Researcher: The binder, an antibody Fv, covers a patch of strands, flanking helices and loops on UPF0102 protein A2582_01510 from Candidatus Paceibacterota.

Target: MTGAIGEQIACDFLVKNGYQILDRNLVFKKHEIDLIALDKRHQELVFVEVKTRQTGQFGNPSNAVGKTKLKSLQYVAQQYLRTTDLRNLYRFDIIAVTPGGVEHFENVTWP

Starting binder: VH: DVQLQESGPSLVKPSQTLSLTCSVTGDSDLSGHWSWIRKFPGNRLEYMGFVTSSGSAYYNPSLKSRISITRDTSKNQYYLDLNSVTTEDTATYYCANYHGYYWGQGTLVTVSA VL: DIVLTQSPATLSVTPGNSVSLSCRASQSVYSLLHWYQQKSHESPRLLIKYTDMRASGIPSRFSGSGSGTDFTLSINSVETEDFGMYFCQQRFEPPYTFGGGTKLEIK

The two are predicted to dock like this:
Amino acid sequence: MTGAIGEQIACDFLVKNGYQILDRNLVFKKHEIDLIALDKRHQELVFVEVKTRQTGQFGNPSNAVGKTKLKSLQYVAQQYLRTTDLRNLYRFDIIAVTPGGVEHFENVTWP
Amino acid sequence: DVQLQESGPSLVKPSQTLSLTCSVTGDSDLSGHWSWIRKFPGNRLEYMGFVTSSGSAYYNPSLKSRISITRDTSKNQYYLDLNSVTTEDTATYYCANYHGYYWGQGTLVTVSA
Amino acid sequence: DIVLTQSPATLSVTPGNSVSLSCRASQSVYSLLHWYQQKSHESPRLLIKYTDMRASGIPSRFSGSGSGTDFTLSINSVETEDFGMYFCQQRFEPPYTFGGGTKLEIK
Repeated sequence: MTGAIGEQIACDFLVKNGYQILDRNLVFKKHEIDLIALDKRHQELVFVEVKTRQTGQFGNPSNAVGKTKLKSLQYVAQQYLRTTDLRNLYRFDIIAVTPGGVEHFENVTWP
Repeated sequence: DVQLQESGPSLVKPSQTLSLTCSVTGDSDLSGHWSWIRKFPGNRLEYMGFVTSSGSAYYNPSLKSRISITRDTSKNQYYLDLNSVTTEDTATYYCANYHGYYWGQGTLVTVSA
Repeated sequence: DIVLTQSPATLSVTPGNSVSLSCRASQSVYSLLHWYQQKSHESPRLLIKYTDMRASGIPSRFSGSGSGTDFTLSINSVETEDFGMYFCQQRFEPPYTFGGGTKLEIK
């Protein structure tokens, strides 16, 4: 499964589950976010990393987010809010895509 | 307030390089991507490309062999170079921020012998 | 490239009446569609971002709707300052193409 196909599956999953897609493949100063969506139910911006696998199972994705990556993601989120004049709270999610389905891990950076 | 202003020649001869500058002033903490867009006679808009905050650029494939978009962050200036112009490149040229919230006033460039 | 087809090309309206402008994409752009207004000798002005979110300072008579491939800009009770060109732009995939425009003119 390619990254492009995985991203499309993630977009369709998010829309089906009440999210509005706002941006994709956003880069700020060499930091990149795969997707940005609005959680319509909670009015919260969601910065999404899409992970794809050809086979196997996903481990705990929260263990894959280190302090350096968290700071990078927070920087991108703050720049996005500033440059788009959005005032929402935000969170970081992971969507894991395999041939067997989609798993959505919400708020993976919450302490 | 953020303000953008395009500057450069209003008349360019065929086969020359069209060079434009976008100067950004006002609320200066907009470190992001900046775009060039042009409007042809007859109201057709064309997205030309953008330059990122890191200096990388995207170019519309229709222009890729002729276009260069660059920046000088110390001056808050963004540049468009379009090589080998023809009369088909006559248009009003705009700079804009990546998300389309801020636009310059536009500059008409006529390509004529 | 993603093609955006705007219709009608020209829309004549008496001030006070309501109108809807159409933008159709050649493939799904999800909700990544913006609407701009452009009057003669002016720069484009962002009206609606992300399909249905009004940009700052835009009057509430402007609204957007749609998703995927079919999008609508609605103007309730058109005012005389609303006449001009309207363009949609997709932000899903570069080049971030524009529609051909709809001219809104007085009937």

Modeller: All structures and binding effects here are computed and would need experimental checking. Numbering is sequential along each chain, and residues without a chain label are the target's. Each step alters the parent sequence, the best design so far.

Researcher: Heavy-chain Asp29 hydrogen-bonds through its backbone to Arg82. Light-chain Tyr50 rests on Leu22 and hydrogen-bonds to Gln20 and Tyr80. Does heavy-chain D29E with light-chain Y50W strengthen binding?

Modeller: No, predicted binding gets far weaker, and no reliable pose emerges. Tryptophan may be too bulky here, though either swap could be responsible.

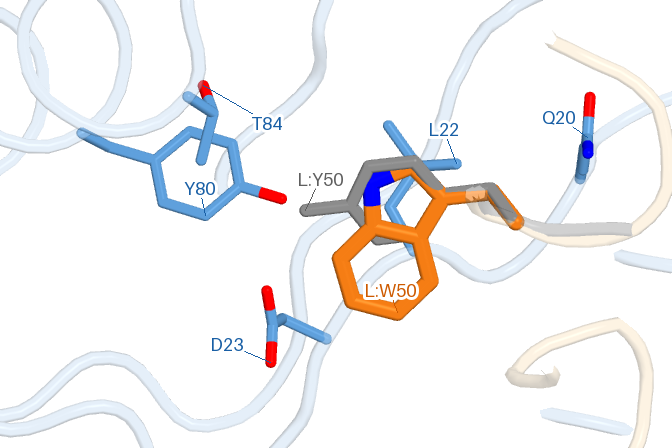
Light-chain Y50W overlaid on the parent's pose near Gln20, Leu22 and Tyr80, with the old side chain gray, the new orange and target residues blue. The close-ups each come from a single predicted structure, whose polar contacts are dashed; the text counts only contacts that most of the models share.

Researcher: Light-chain Tyr30 touches Cys11, Val15 and Ile21 and hydrogen-bonds to Asp12; light-chain Asp52 hydrogen-bonds to Gln20. With light-chain Y30M and D52G, would binding get stronger?

Modeller: No, it is expected to weaken sharply. The placement is uncertain, but losing both polar groups plausibly hurts.

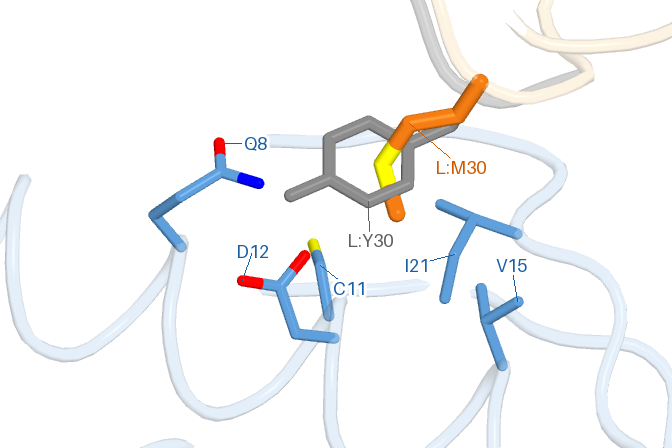
Light-chain Y30M beside Cys11, Asp12, Val15 and Ile21.

Researcher: Heavy-chain Ser53 hydrogen-bonds to Lys29's backbone, and heavy-chain His99 leans on Thr84. Does heavy-chain S53A with H99G gain or lose affinity?

Modeller: It loses a great deal of predicted affinity and lacks a dependable pose. Alanine has no hydroxyl, and glycine may loosen its loop.

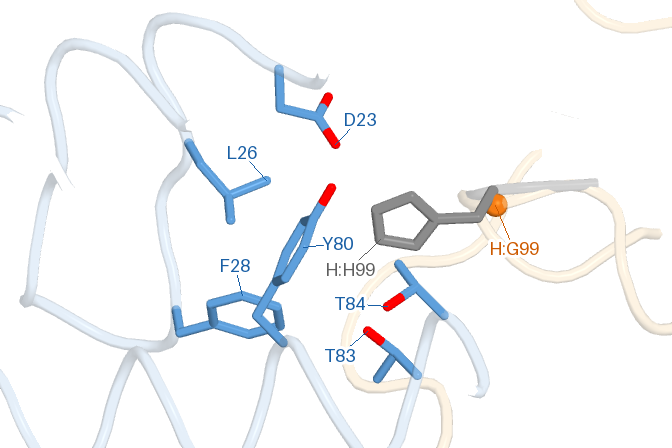
Heavy-chain H99G near Leu26, Tyr80 and Thr84.

Researcher: Returning to those Thr84 and Gln20 contacts, does heavy-chain H99F with light-chain D52N outperform the parent sequence?

Modeller: It does in the prediction, and both swaps carry forward. Phenylalanine contacts Leu26, Tyr80, Thr83 and Thr84, while asparagine keeps the Gln20 bond. Covering this largely nonpolar patch may outweigh hydrogen bonds lost to Arg82 and Ile21, though neither swap is tested alone.

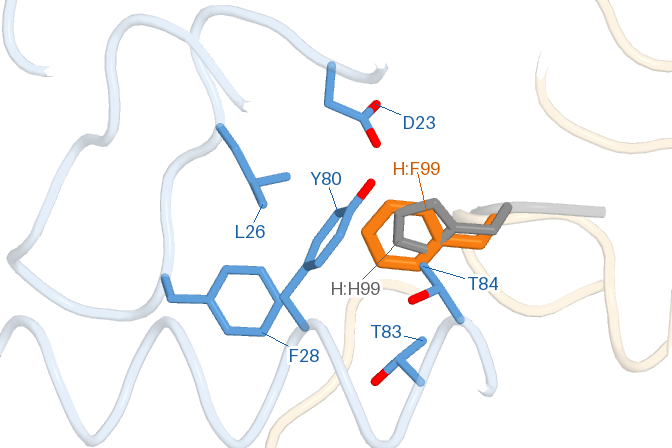
Heavy-chain H99F among Leu26, Tyr80, Thr83 and Thr84.

Researcher: Light-chain Asn52 bonds to Gln20; light-chain Phe92 lies against Arg24 and bonds to it through its own backbone. How does binding shift, if at all, with light-chain N52K and F92W?

Modeller: Computed binding shifts downward. Tryptophan keeps Arg24 and reaches Cys11, but lysine only grazes Gln20. That lost bond may matter, as may light-chain Leu32 leaving Arg24, despite a restored bond to Ile21.

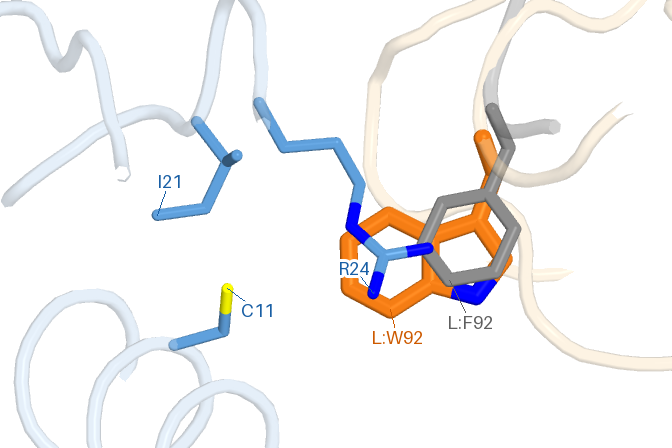
Light-chain F92W beside Cys11, Ile21 and Arg24.

Researcher: Light-chain Ser31 touches Gln20, and light-chain Lys49, in the framework, hydrogen-bonds to Thr84's backbone. Characterise the outcome of light-chain S31Q with K49Y.

Modeller: Severely impaired binding is predicted, without a trustworthy pose. Crowding or the loss of lysine's amine could explain it.

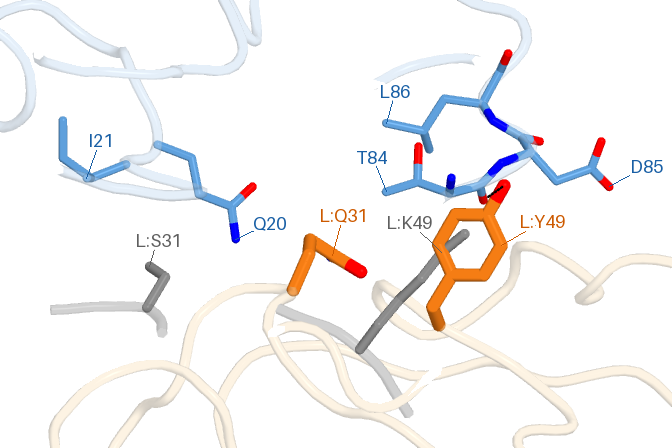
Light-chain K49Y and S31Q near Gln20, Thr84 and Asp85.

Researcher: Light-chain Leu32 lies along Ile21 through Arg24, and light-chain Tyr50 now also bonds to Asp23. Do light-chain L32Y and Y50M strengthen binding?

Modeller: No, modelled binding gets much weaker, and the arrangement is unresolved. The new tyrosine may crowd the strand, while methionine cannot replace the old tyrosine's hydroxyl.

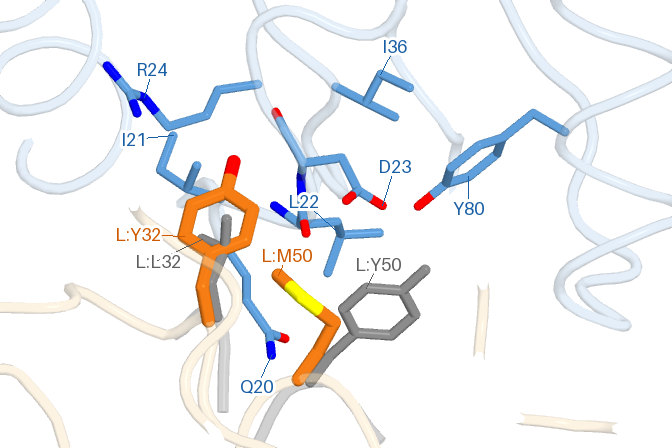
Light-chain L32Y and Y50M overlaid on the parent's pose near Leu22, Asp23 and Tyr80.

Researcher: Light-chain Tyr30 covers the helix around Asp12, and light-chain Tyr50 bridges Asp23 and Tyr80. If the binder carried light-chain Y30S and Y50L, would it bind more strongly?

Modeller: No, it would weaken greatly by this estimate. No convincing pose remains; the smaller side chains probably sacrifice both ring packing and hydrogen bonds.

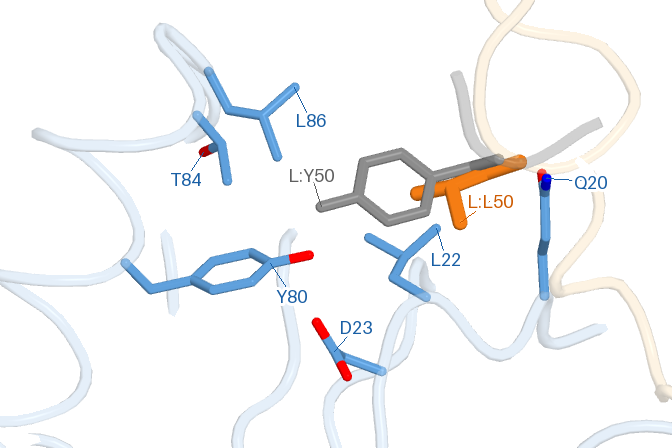
Light-chain Y50L near Leu22, Asp23 and Tyr80.

Researcher: Heavy-chain Phe99 meets Leu26, Tyr80, Thr83 and Thr84; light-chain Ser31 meets Gln20. Tell me whether heavy-chain F99V with light-chain S31G gains or loses affinity.

Modeller: It is predicted to lose heavily. Its contacts cannot be assigned, but valine may be too short to span that patch.

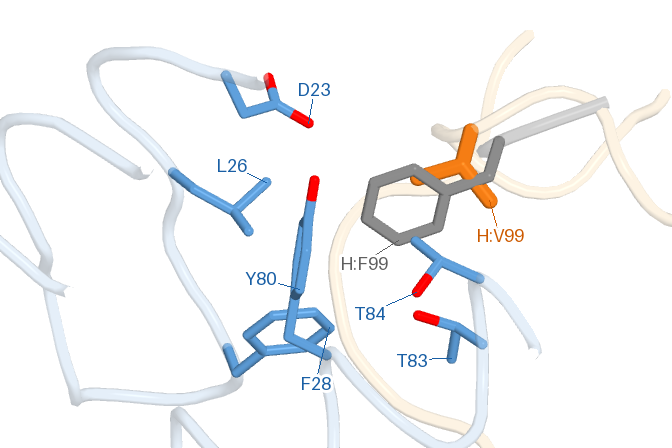
Heavy-chain F99V near Leu26, Phe28, Tyr80 and Thr84.

Researcher: Heavy-chain Tyr101 touches Thr84 and bonds to its backbone. Light-chain Met53 skims Gln20, Leu22, Leu38 and Leu86. Does heavy-chain Y101F with light-chain M53Q outperform the parent sequence?

Modeller: It underperforms badly in the prediction, with no settled pose. Removing the hydroxyl or placing an amide among leucines could each be costly.

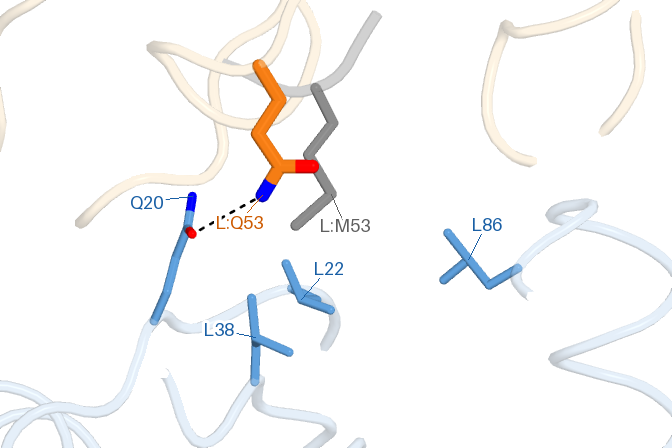
Light-chain M53Q beside Gln20, Leu22, Leu38 and Leu86.

Researcher: Light-chain Leu32 follows Ile21 through Arg24, while light-chain Thr51 has no lasting target contact. How does binding shift, if at all, with light-chain L32M and T51L?

Modeller: Predicted binding shifts upward, and both swaps join the parent sequence. Methionine covers the same stretch, and the new leucine brushes Gln20. Heavy-chain Tyr98 now meets Leu26, and light-chain Met53 meets Leu22, suggesting the pair lets the interface seat more closely.

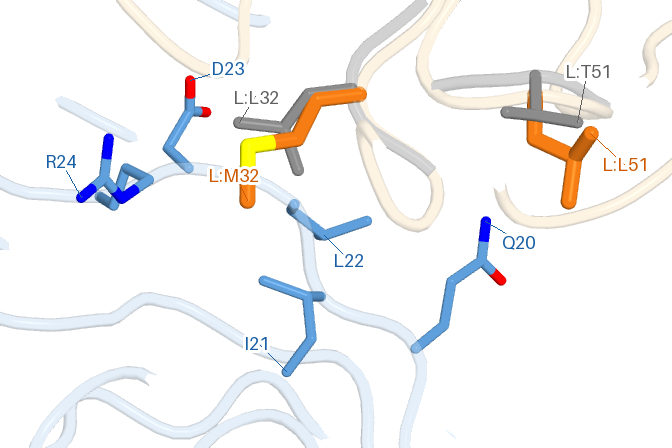
Light-chain L32M and T51L along Gln20 through Arg24.

Researcher: Heavy-chain Ser53 now only grazes Lys29, and light-chain Phe92 still holds Arg24. Characterise heavy-chain S53D with light-chain F92Y.

Modeller: Computed binding is essentially unchanged, so the parent sequence stays. Aspartate rests on Lys29 and bonds to its backbone, while tyrosine preserves the Arg24 contacts. The added bond brings no evident benefit.

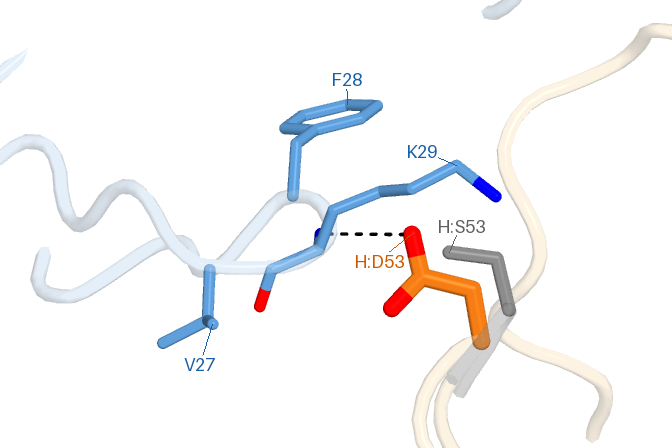
Heavy-chain S53D near Val27, Phe28 and Lys29.

Researcher: Heavy-chain Ser54, beside that faint Lys29 contact, touches nothing consistently on the target. Does heavy-chain S53D with S54A strengthen binding?

Modeller: No, predicted binding stays about the same, and neither is kept. Aspartate again bonds to Lys29, alanine skims it, and heavy-chain Ser31 bonds to Tyr75. Perhaps the new bonds merely replace bonds to water.

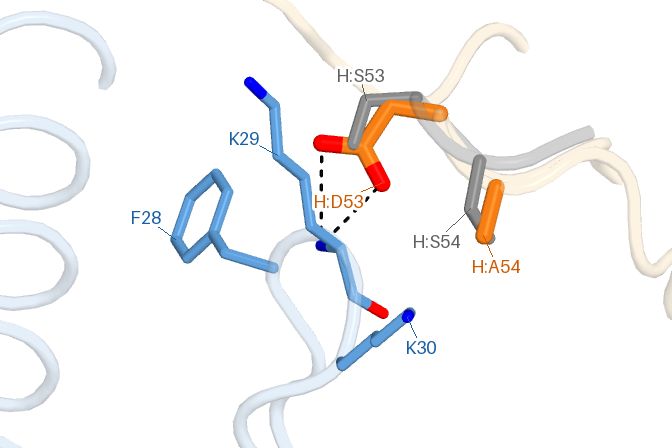
Heavy-chain S53D and S54A near Phe28, Lys29 and Lys30.

Researcher: Light-chain Met32 spans Ile21 through Arg24, where light-chain Phe92 also sits. With light-chain M32A and F92Y, would binding get stronger?

Modeller: No, it is expected to be far weaker. Alanine scarcely reaches Ile21 and Leu22, and heavy-chain Phe99 loses Leu26, although light-chain Glu93 gains a salt bridge to Arg24. Tyrosine keeps its contacts and appears tolerated in the earlier pairing, so the shortened methionine is the likely cause.

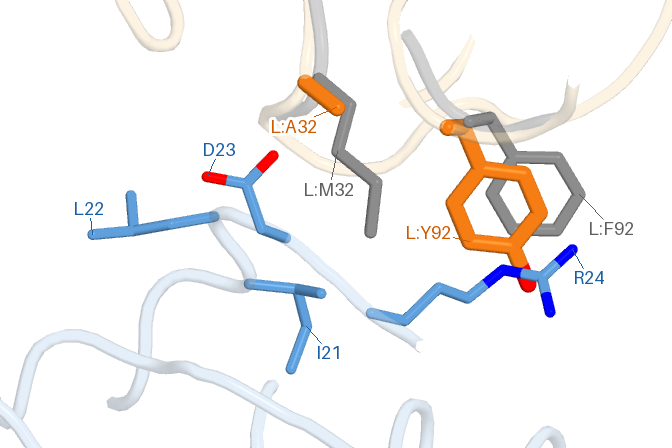
Light-chain M32A and F92Y along Ile21 through Arg24.

Researcher: At those same Lys29 and Arg24 contacts, does heavy-chain S53Q with light-chain F92V gain or lose affinity?

Modeller: It loses predicted affinity. Glutamine only brushes Lys29; valine touches Arg24 without the backbone hydrogen bond. An aromatic ring may help position that backbone.

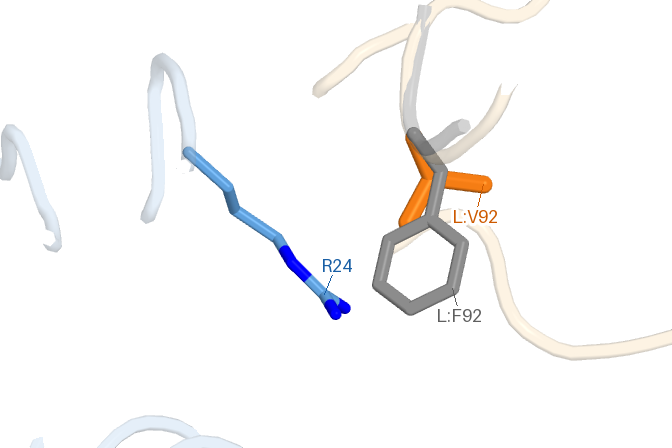
Light-chain F92V beside Arg24.

Researcher: Heavy-chain Tyr98 touches Leu26, and heavy-chain Phe99 covers Leu26, Phe28, Tyr80, Thr83 and Thr84. Does heavy-chain Y98R with F99K outperform the parent sequence?

Modeller: No, its modelled binding is far poorer. Both new residues form salt bridges with Asp23, but only Thr84 remains of their former packing, and light-chain Tyr50 stops resting on Asp23. Charge pairing apparently cannot replace that nonpolar coverage.

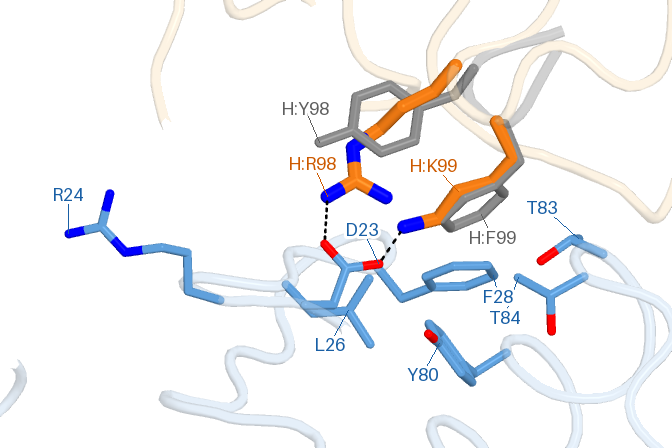
Heavy-chain F99K and Y98R near Asp23, Leu26, Phe28 and Thr84.

Researcher: Which design comes out best overall?

Modeller: The one carrying heavy-chain H99F and light-chain L32M, T51L and D52N. It is predicted to bind far better than the start, with a confidently modelled interface.

Its sequence: VH: DVQLQESGPSLVKPSQTLSLTCSVTGDSDLSGHWSWIRKFPGNRLEYMGFVTSSGSAYYNPSLKSRISITRDTSKNQYYLDLNSVTTEDTATYYCANYFGYYWGQGTLVTVSA VL: DIVLTQSPATLSVTPGNSVSLSCRASQSVYSMLHWYQQKSHESPRLLIKYLNMRASGIPSRFSGSGSGTDFTLSINSVETEDFGMYFCQQRFEPPYTFGGGTKLEIK

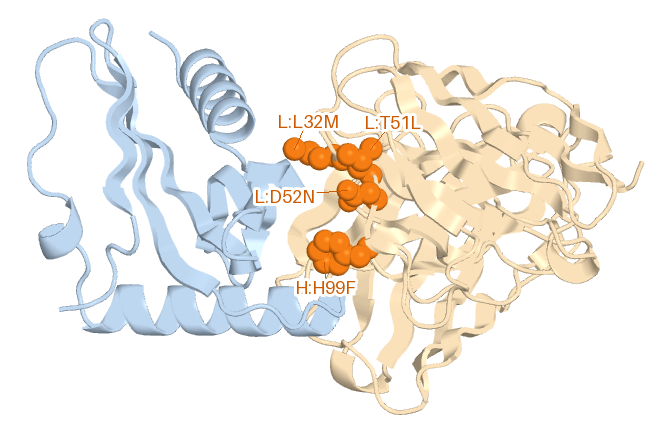
The final complex, with the target pale blue, the binder pale orange and side chains changed from the start as orange spheres.

Researcher: What does this target want from a binder?

Modeller: The predictions favor phenylalanine at heavy-chain 99, in CDR-H3, against Leu26, Phe28 and Tyr80; a long, flexible nonpolar residue at light-chain 32 along the Ile21 strand; and phenylalanine or tyrosine at light-chain 92 against Arg24. They also favor keeping hydrogen bonds from light-chain Tyr30, Lys49, Tyr50 and Asn52 and heavy-chain Tyr101.

They disfavor trimming those packing residues, removing the tyrosine hydroxyls, or trading the CDR-H3 rings for positive charges, and extra bonding at Lys29 offers little. Because the swaps come in pairs, each single-position preference remains an inference.